How can a binder cover a surface where acidic side chains sit beside tyrosines and oily patches? Burying the oily parts is favorable, but any charge stripped of water needs a new partner. That problem is posed here by a bacterial DUF2442 domain-containing protein, and the binder is a nanobody. All structures and binding outcomes are computed predictions, not measurements.

Target: MTKSRGKQLVICVDNEGYEVSLEKRKIYVSLRDPAAEKLDMLRIVDESGEDYLYPKTFFREIALPLAVKRAVLAA

Starting nanobody: DVQLVESGGGLVQAGGSLRLSCAASGFTYKIRQEYWGRQAPGKGREWVSGIKWKDGSTAYASSVKGRFTISRDNAKNTLYLQMNNLKPEDTALYYCAKQGSYSDDDSGYYSLDYWGQGTQVTVSS

Co-folded model of the target and the binder:
Amino acid sequence: MTKSRGKQLVICVDNEGYEVSLEKRKIYVSLRDPAAEKLDMLRIVDESGEDYLYPKTFFREIALPLAVKRAVLAA
Amino acid sequence: DVQLVESGGGLVQAGGSLRLSCAASGFTYKIRQEYWGRQAPGKGREWVSGIKWKDGSTAYASSVKGRFTISRDNAKNTLYLQMNNLKPEDTALYYCAKQGSYSDDDSGYYSLDYWGQGTQVTVSS
């Protein structure tokens, strides 16, 4: 069984205070982090190119067809 | 090795103020950000405020914005949360946390987060 690398796409809906790191309405890669999810947080590769934990409420999950998701992750 | 110890909690009347401290020891110093969370009775954990090491930026949950201020004293290696105009709904166990490095392997590897045991804040009406 082949597993994805634990990447998901989310869209930023709240960036107050972190405007240098996140742009509202922009899509970000979320790295799978089960420990963070238990704390209602997501691990996000933000504008710096590094991963940070953010409150889950800053984002909404995006359900995309697989081909579109692959194209977005490759961009 | 890594220890985070919160202090400064207590019982306070509505409208009052408290300053929480988070003293840290045993670090490797690859911390990317720090934050405060809280857990009220019968509720899940809620992110309260965060501060990034890289640029010093700060953010707040909407429920505390304008009343709480996160800050950090690098010389003392201490994170603070100044809480003003406290309300009964701020009653919670408050904990600090620090985010470390993430391993980028195929397992979707764990974050190296550290957190303390928490300090109780109780706001009477």

Numbering runs sequentially along each chain, not by an antibody scheme. Each step makes substitutions in the parent, the best nanobody so far.

## Step 1

Does changing arginine 32 to lysine, lysine 52 to phenylalanine and serine 57 to lysine strengthen, weaken or preserve binding?

Result: It greatly weakens predicted binding. In the parent, Arg32 and Lys52 form salt bridges with target Asp51 and Asp46, respectively. The variant cannot be placed reliably, and no single substitution can be blamed.

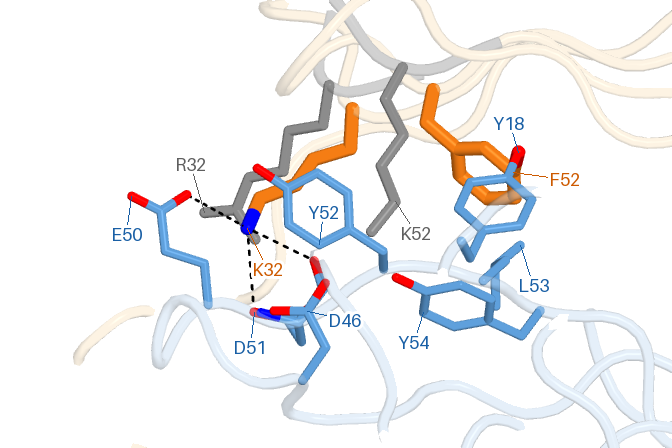
Lysine 52 to phenylalanine and arginine 32 to lysine (old gray, new orange), with target Tyr18, Asp46 and Asp51 (blue). Dashes in these pictures mark polar contacts in a single prediction; the discussion ignores those that don't recur across predictions.

## Step 2

Does aspartate 113 to glutamine gain or lose affinity?

Result: Neither; predicted affinity is conserved. In the binder's CDR3 loop, aspartate only grazes target Arg43 and Leu53. Glutamine rests against Leu53, but contacts with target Tyr18 and Tyr54 are lost elsewhere. The parent stays.

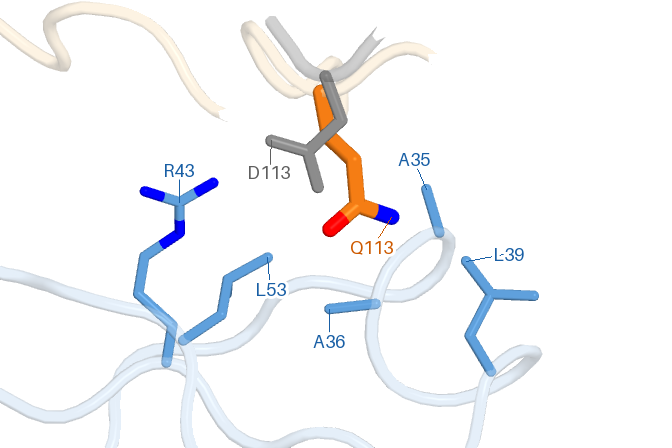
Aspartate 113 to glutamine, with target Arg43 and Leu53.

## Step 3

Does glycine 50 to alanine improve binding?

Result: No, modelled binding declines sharply. The backbone of Gly50, in CDR2, hydrogen-bonds to target Tyr18. Alanine yields no dependable complex, suggesting that even a methyl group is too much here.

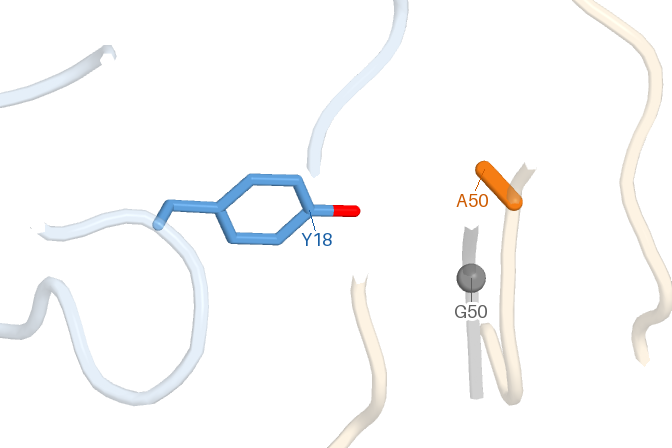
Glycine 50 to alanine, with target Tyr18.

## Step 4

Would alanine 59 to methionine help or hurt?

Result: It hurts badly, by this prediction. Ala59 in CDR2 lies against target Gly17 and Tyr18. The variant's placement is uncertain, but methionine is probably too long for that close fit.

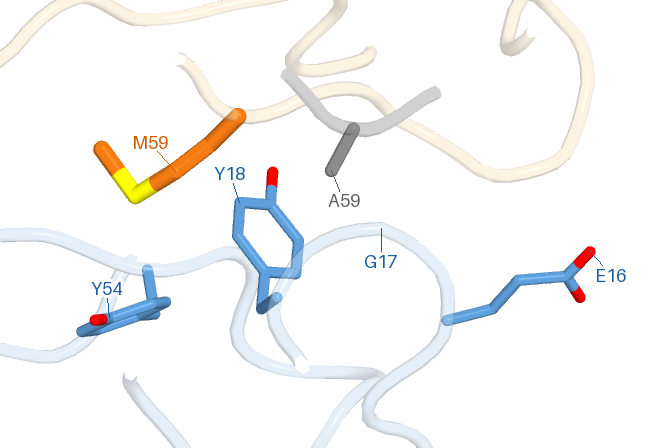
Alanine 59 to methionine, with target Gly17 and Tyr18.

## Step 5

Following arginine 32 to lysine, serine 57 to arginine and leucine 112 to glutamate, how does the binder compare?

Result: It is predicted to bind far worse. In the parent, Arg32 pairs with target Asp51, Ser57 brushes target Gly17 and Tyr18, and Leu112 has no steady partner. No trustworthy structure emerges to separate the effects.

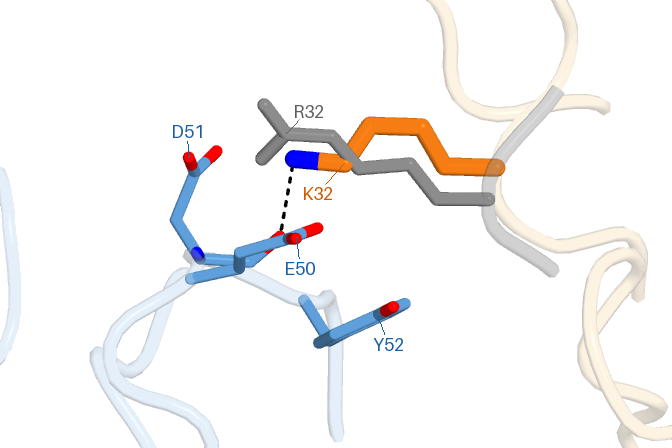
Arginine 32 to lysine, with target Glu50, Asp51 and Tyr52.

## Step 6

Does arginine 32 to lysine alone strengthen, weaken or preserve binding?

Result: It strengthens predicted binding and is carried forward. This CDR1 lysine keeps arginine's salt bridge and backbone hydrogen bond to target Asp51, along with its packing against target Tyr52. It adds a salt bridge to target Glu50, so one charge now serves two acids, which plausibly explains the gain.

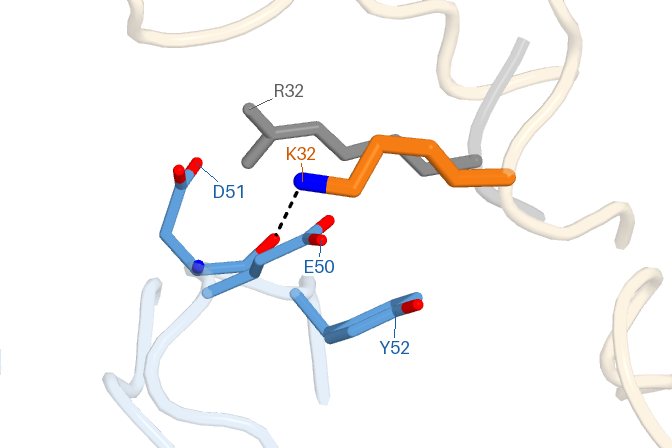
Arginine 32 to lysine, with target Glu50, Asp51 and Tyr52.

## Step 7

Does serine 57 to lysine gain or lose affinity?

Result: It loses much of its computed affinity. Serine in CDR2 skims target Gly17 and Tyr18, whereas lysine leaves no credible complex. A long, positive side chain seems unwelcome, which may also explain steps 1 and 5.

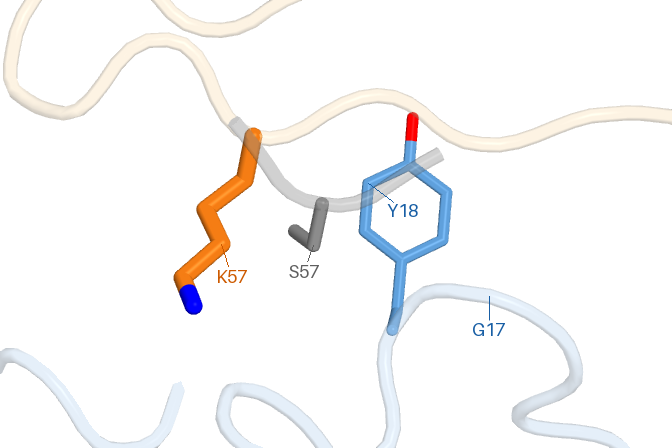
Serine 57 to lysine, with target Gly17 and Tyr18.

## Step 8

Would lysine 32 to proline help or hurt?

Result: It hurts predicted binding. Proline still touches target Tyr52 but, lacking a charge or hydrogen-bond donor, gives up target Glu50 and Asp51. New contacts from binder Tyr102 apparently do not compensate.

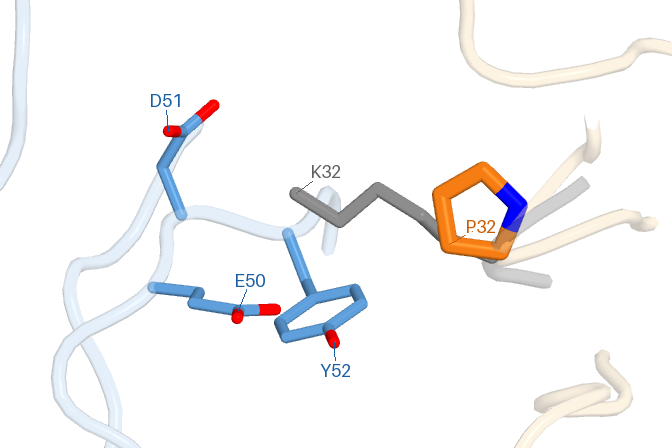
Lysine 32 to proline, with target Glu50, Asp51 and Tyr52.

## Step 9

Following glutamine 33 to tyrosine, how does the binder compare?

Result: It binds far worse in the model. Glutamine in CDR1 contacts target Tyr52 and hydrogen-bonds to target Leu53's backbone. Tyrosine instead leans on Leu53 and bonds to target Tyr18. Its rigid ring may fit poorly beside that strand.

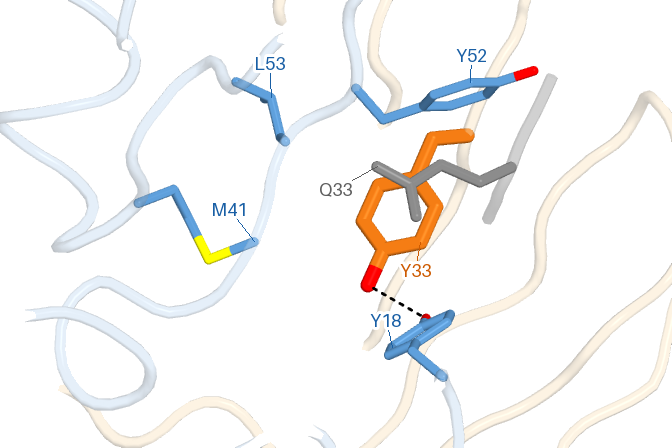
Glutamine 33 to tyrosine, with target Tyr18, Tyr52 and Leu53.

## Step 10

How does the binder fare after serine 57 to arginine, aspartate 106 to tyrosine and leucine 112 to glutamate?

Result: Predicted binding is far worse, with no reliable placement. Neither CDR3 position had a steady target contact. Suspicion falls on another long cation at 57, beside target Gly17 and Tyr18, though it is not isolated.

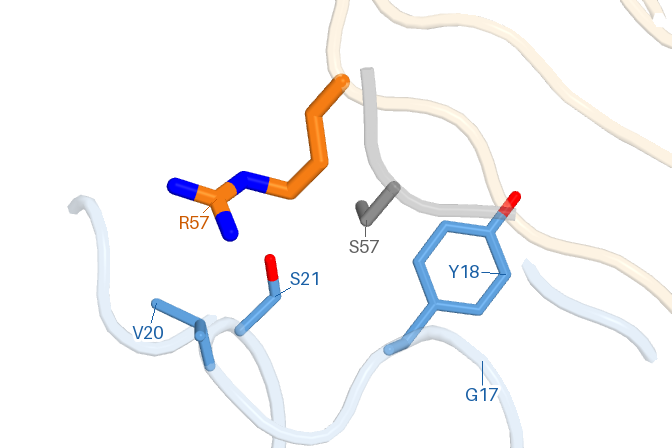
Serine 57 to arginine, with target Gly17 and Tyr18.

## Step 11

Does lysine 52 to leucine strengthen, weaken or preserve binding?

Result: It strengthens computed binding and joins the parent. Leucine in CDR2 keeps packing against target Tyr18 and Tyr54, while giving up the target's Asp46 salt bridge, Tyr52 contact and hydrogen bonds at Ser21 and Tyr54. Binder Lys54 takes over the Ser21 bond. These aromatic surroundings probably suit an oily side chain because burying it costs less than burying a charge.

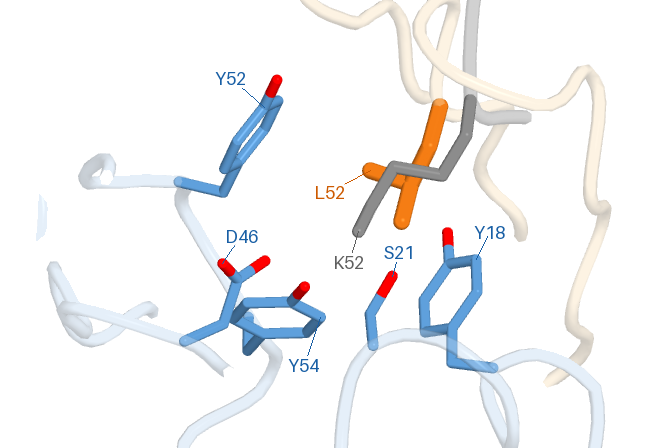
Lysine 52 to leucine, with target Tyr18, Asp46 and Tyr54.

## Step 12

Does lysine 30 to glutamate gain or lose affinity?

Result: Neither; expected affinity holds, and the parent stays. Neither side chain at this CDR1 position steadily touches the target, which likely makes the charge reversal harmless.

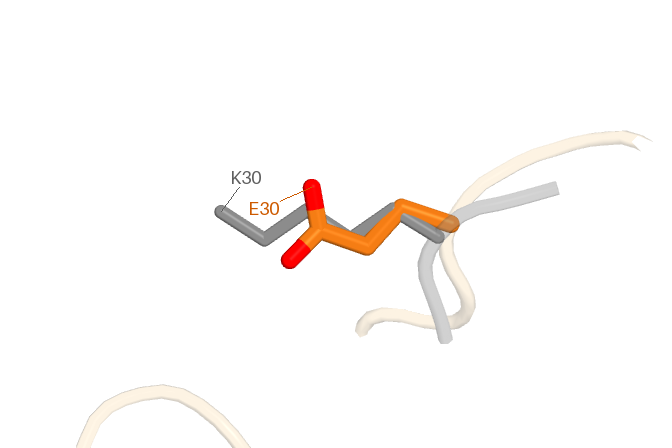
Lysine 30 to glutamate, with no target residue close enough to draw.

## Step 13

Does combining lysine 32 to asparagine, glutamine 33 to tyrosine and tyrosine 35 to arginine improve binding?

Result: No, predicted binding falls steeply, and the new contacts are uncertain. Neutral asparagine cannot form salt bridges to target Glu50 and Asp51, binder Tyr33 was already costly alone, and arginine brings charge where tyrosine met target Met41. All could contribute.

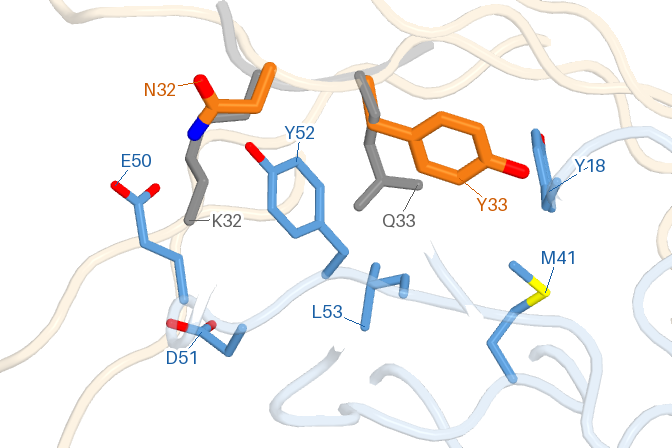
Glutamine 33 to tyrosine and lysine 32 to asparagine, laid onto the parent's pose, with target Glu50, Asp51 and Leu53.

## Step 14

Would tyrosine 35 to alanine, glycine 50 to alanine and leucine 52 to asparagine help or hurt?

Result: They hurt severely in the prediction, leaving no convincing complex. Alanine at 50 could suffice, given step 3. The other substitutions may also sacrifice packing against target Met41, Tyr18 and Tyr54.

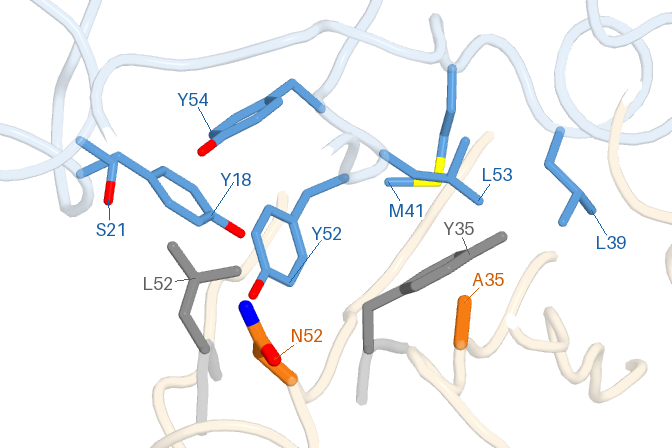
Leucine 52 to asparagine and tyrosine 35 to alanine, with target Tyr18, Met41 and Tyr54.

## Step 15

Following tyrosine 35 to phenylalanine, how does the binder compare?

Result: It is expected to bind comparably, so the parent stays. The ring still meets target Met41 and now reaches target Leu39, suggesting that the hydroxyl is dispensable on this oily patch.

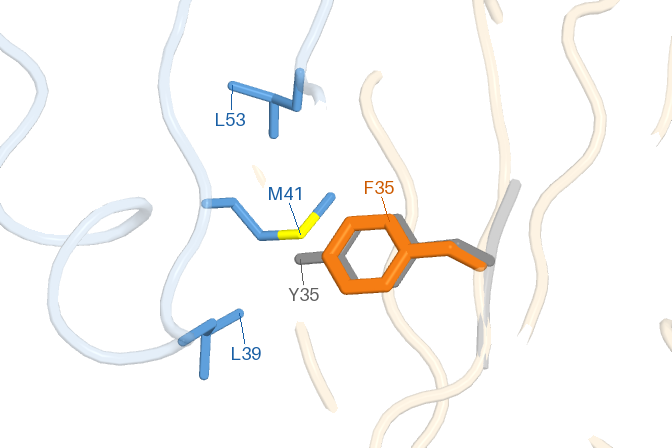
Tyrosine 35 to phenylalanine, with target Leu39 and Met41.

## Step 16

Does changing isoleucine 31 to proline, lysine 32 to arginine and leucine 52 to lysine strengthen, weaken or preserve binding?

Result: It greatly weakens modelled binding. Binder Arg32 loses the bridge to target Glu50 and sits near the like charge of target Arg43, while Lys52 returns a charge among the target's tyrosines. Reversing two gains probably matters, though Pro31, without steady target contact, might also distort CDR1.

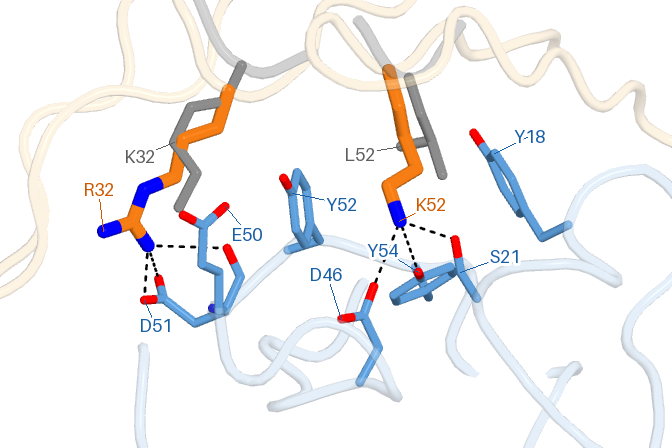
Leucine 52 to lysine and lysine 32 to arginine, with target Tyr18, Asp46 and Glu50.

## Step 17

With glutamine 33 to methionine, tyrosine 109 to threonine and serine 111 to proline, is affinity gained or lost?

Result: Neither; computed affinity is conserved, and the parent stays. Flexible methionine keeps the packing against target Tyr52 and Leu53 without the backbone hydrogen bond. The CDR3 substitutions drop contacts with target Asp51 and Arg43, perhaps offset by new ones from binder Gln99 and Tyr110.

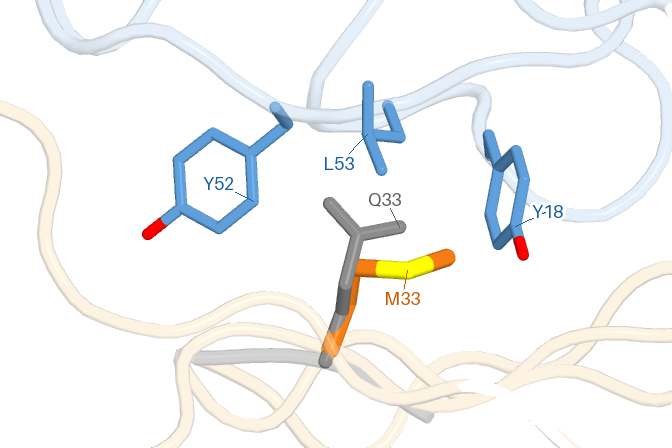
Glutamine 33 to methionine, with target Tyr52 and Leu53.

## Step 18

Does combining glycine 100 to valine, serine 103 to aspartate and aspartate 113 to glutamine improve binding?

Result: Yes, predicted binding improves, and all three are kept. Gln113 trades a salt bridge with target Arg43 for packing against target Leu53 and removes a like charge near target Asp33. Yet that substitution alone was neutral in step 2, and binder positions 100 and 103 make no steady target contact, so the contacts cannot assign credit.

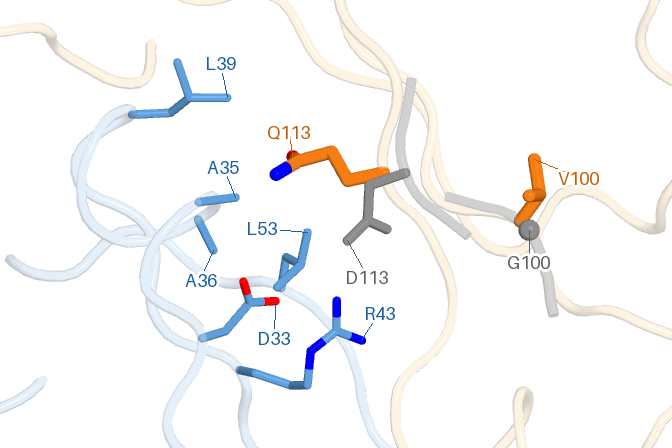
Aspartate 113 to glutamine and glycine 100 to valine, with target Asp33, Arg43 and Leu53.

## What the predictions favor

The best design combines steps 6, 11 and 18 and is predicted to bind far better than the start.

Final nanobody: DVQLVESGGGLVQAGGSLRLSCAASGFTYKIKQEYWGRQAPGKGREWVSGILWKDGSTAYASSVKGRFTISRDNAKNTLYLQMNNLKPEDTALYYCAKQVSYDDDDSGYYSLQYWGQGTQVTVSS

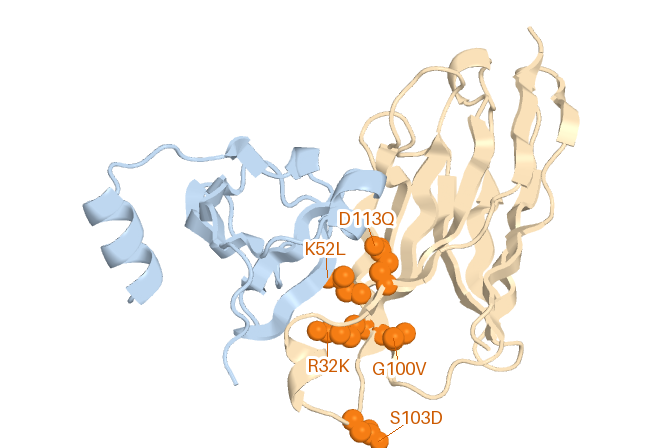
The final complex, target pale blue and binder pale orange, with side chains that differ from the start as orange spheres.

The predictions favor lysine at binder position 32, facing target Glu50 and Asp51, and leucine at 52, against target Tyr18 and Tyr54. Binder Gln33 and Gln99 hydrogen-bond to the target's strand backbone, and neutral Gln113 covers target Leu53. An aromatic ring at 35 and framework Trp47 and Trp115 cover the oily patch around target Leu39 and Met41, while binder Lys54 and Lys65 pair with target Asp46 and Glu16.

Near target Tyr18, the predictions favor keeping binder Gly50, Ser57 and Ala59 small. They argue against added bulk there, proline at 32, tyrosine at 33 and lysine at 52, despite its salt bridge.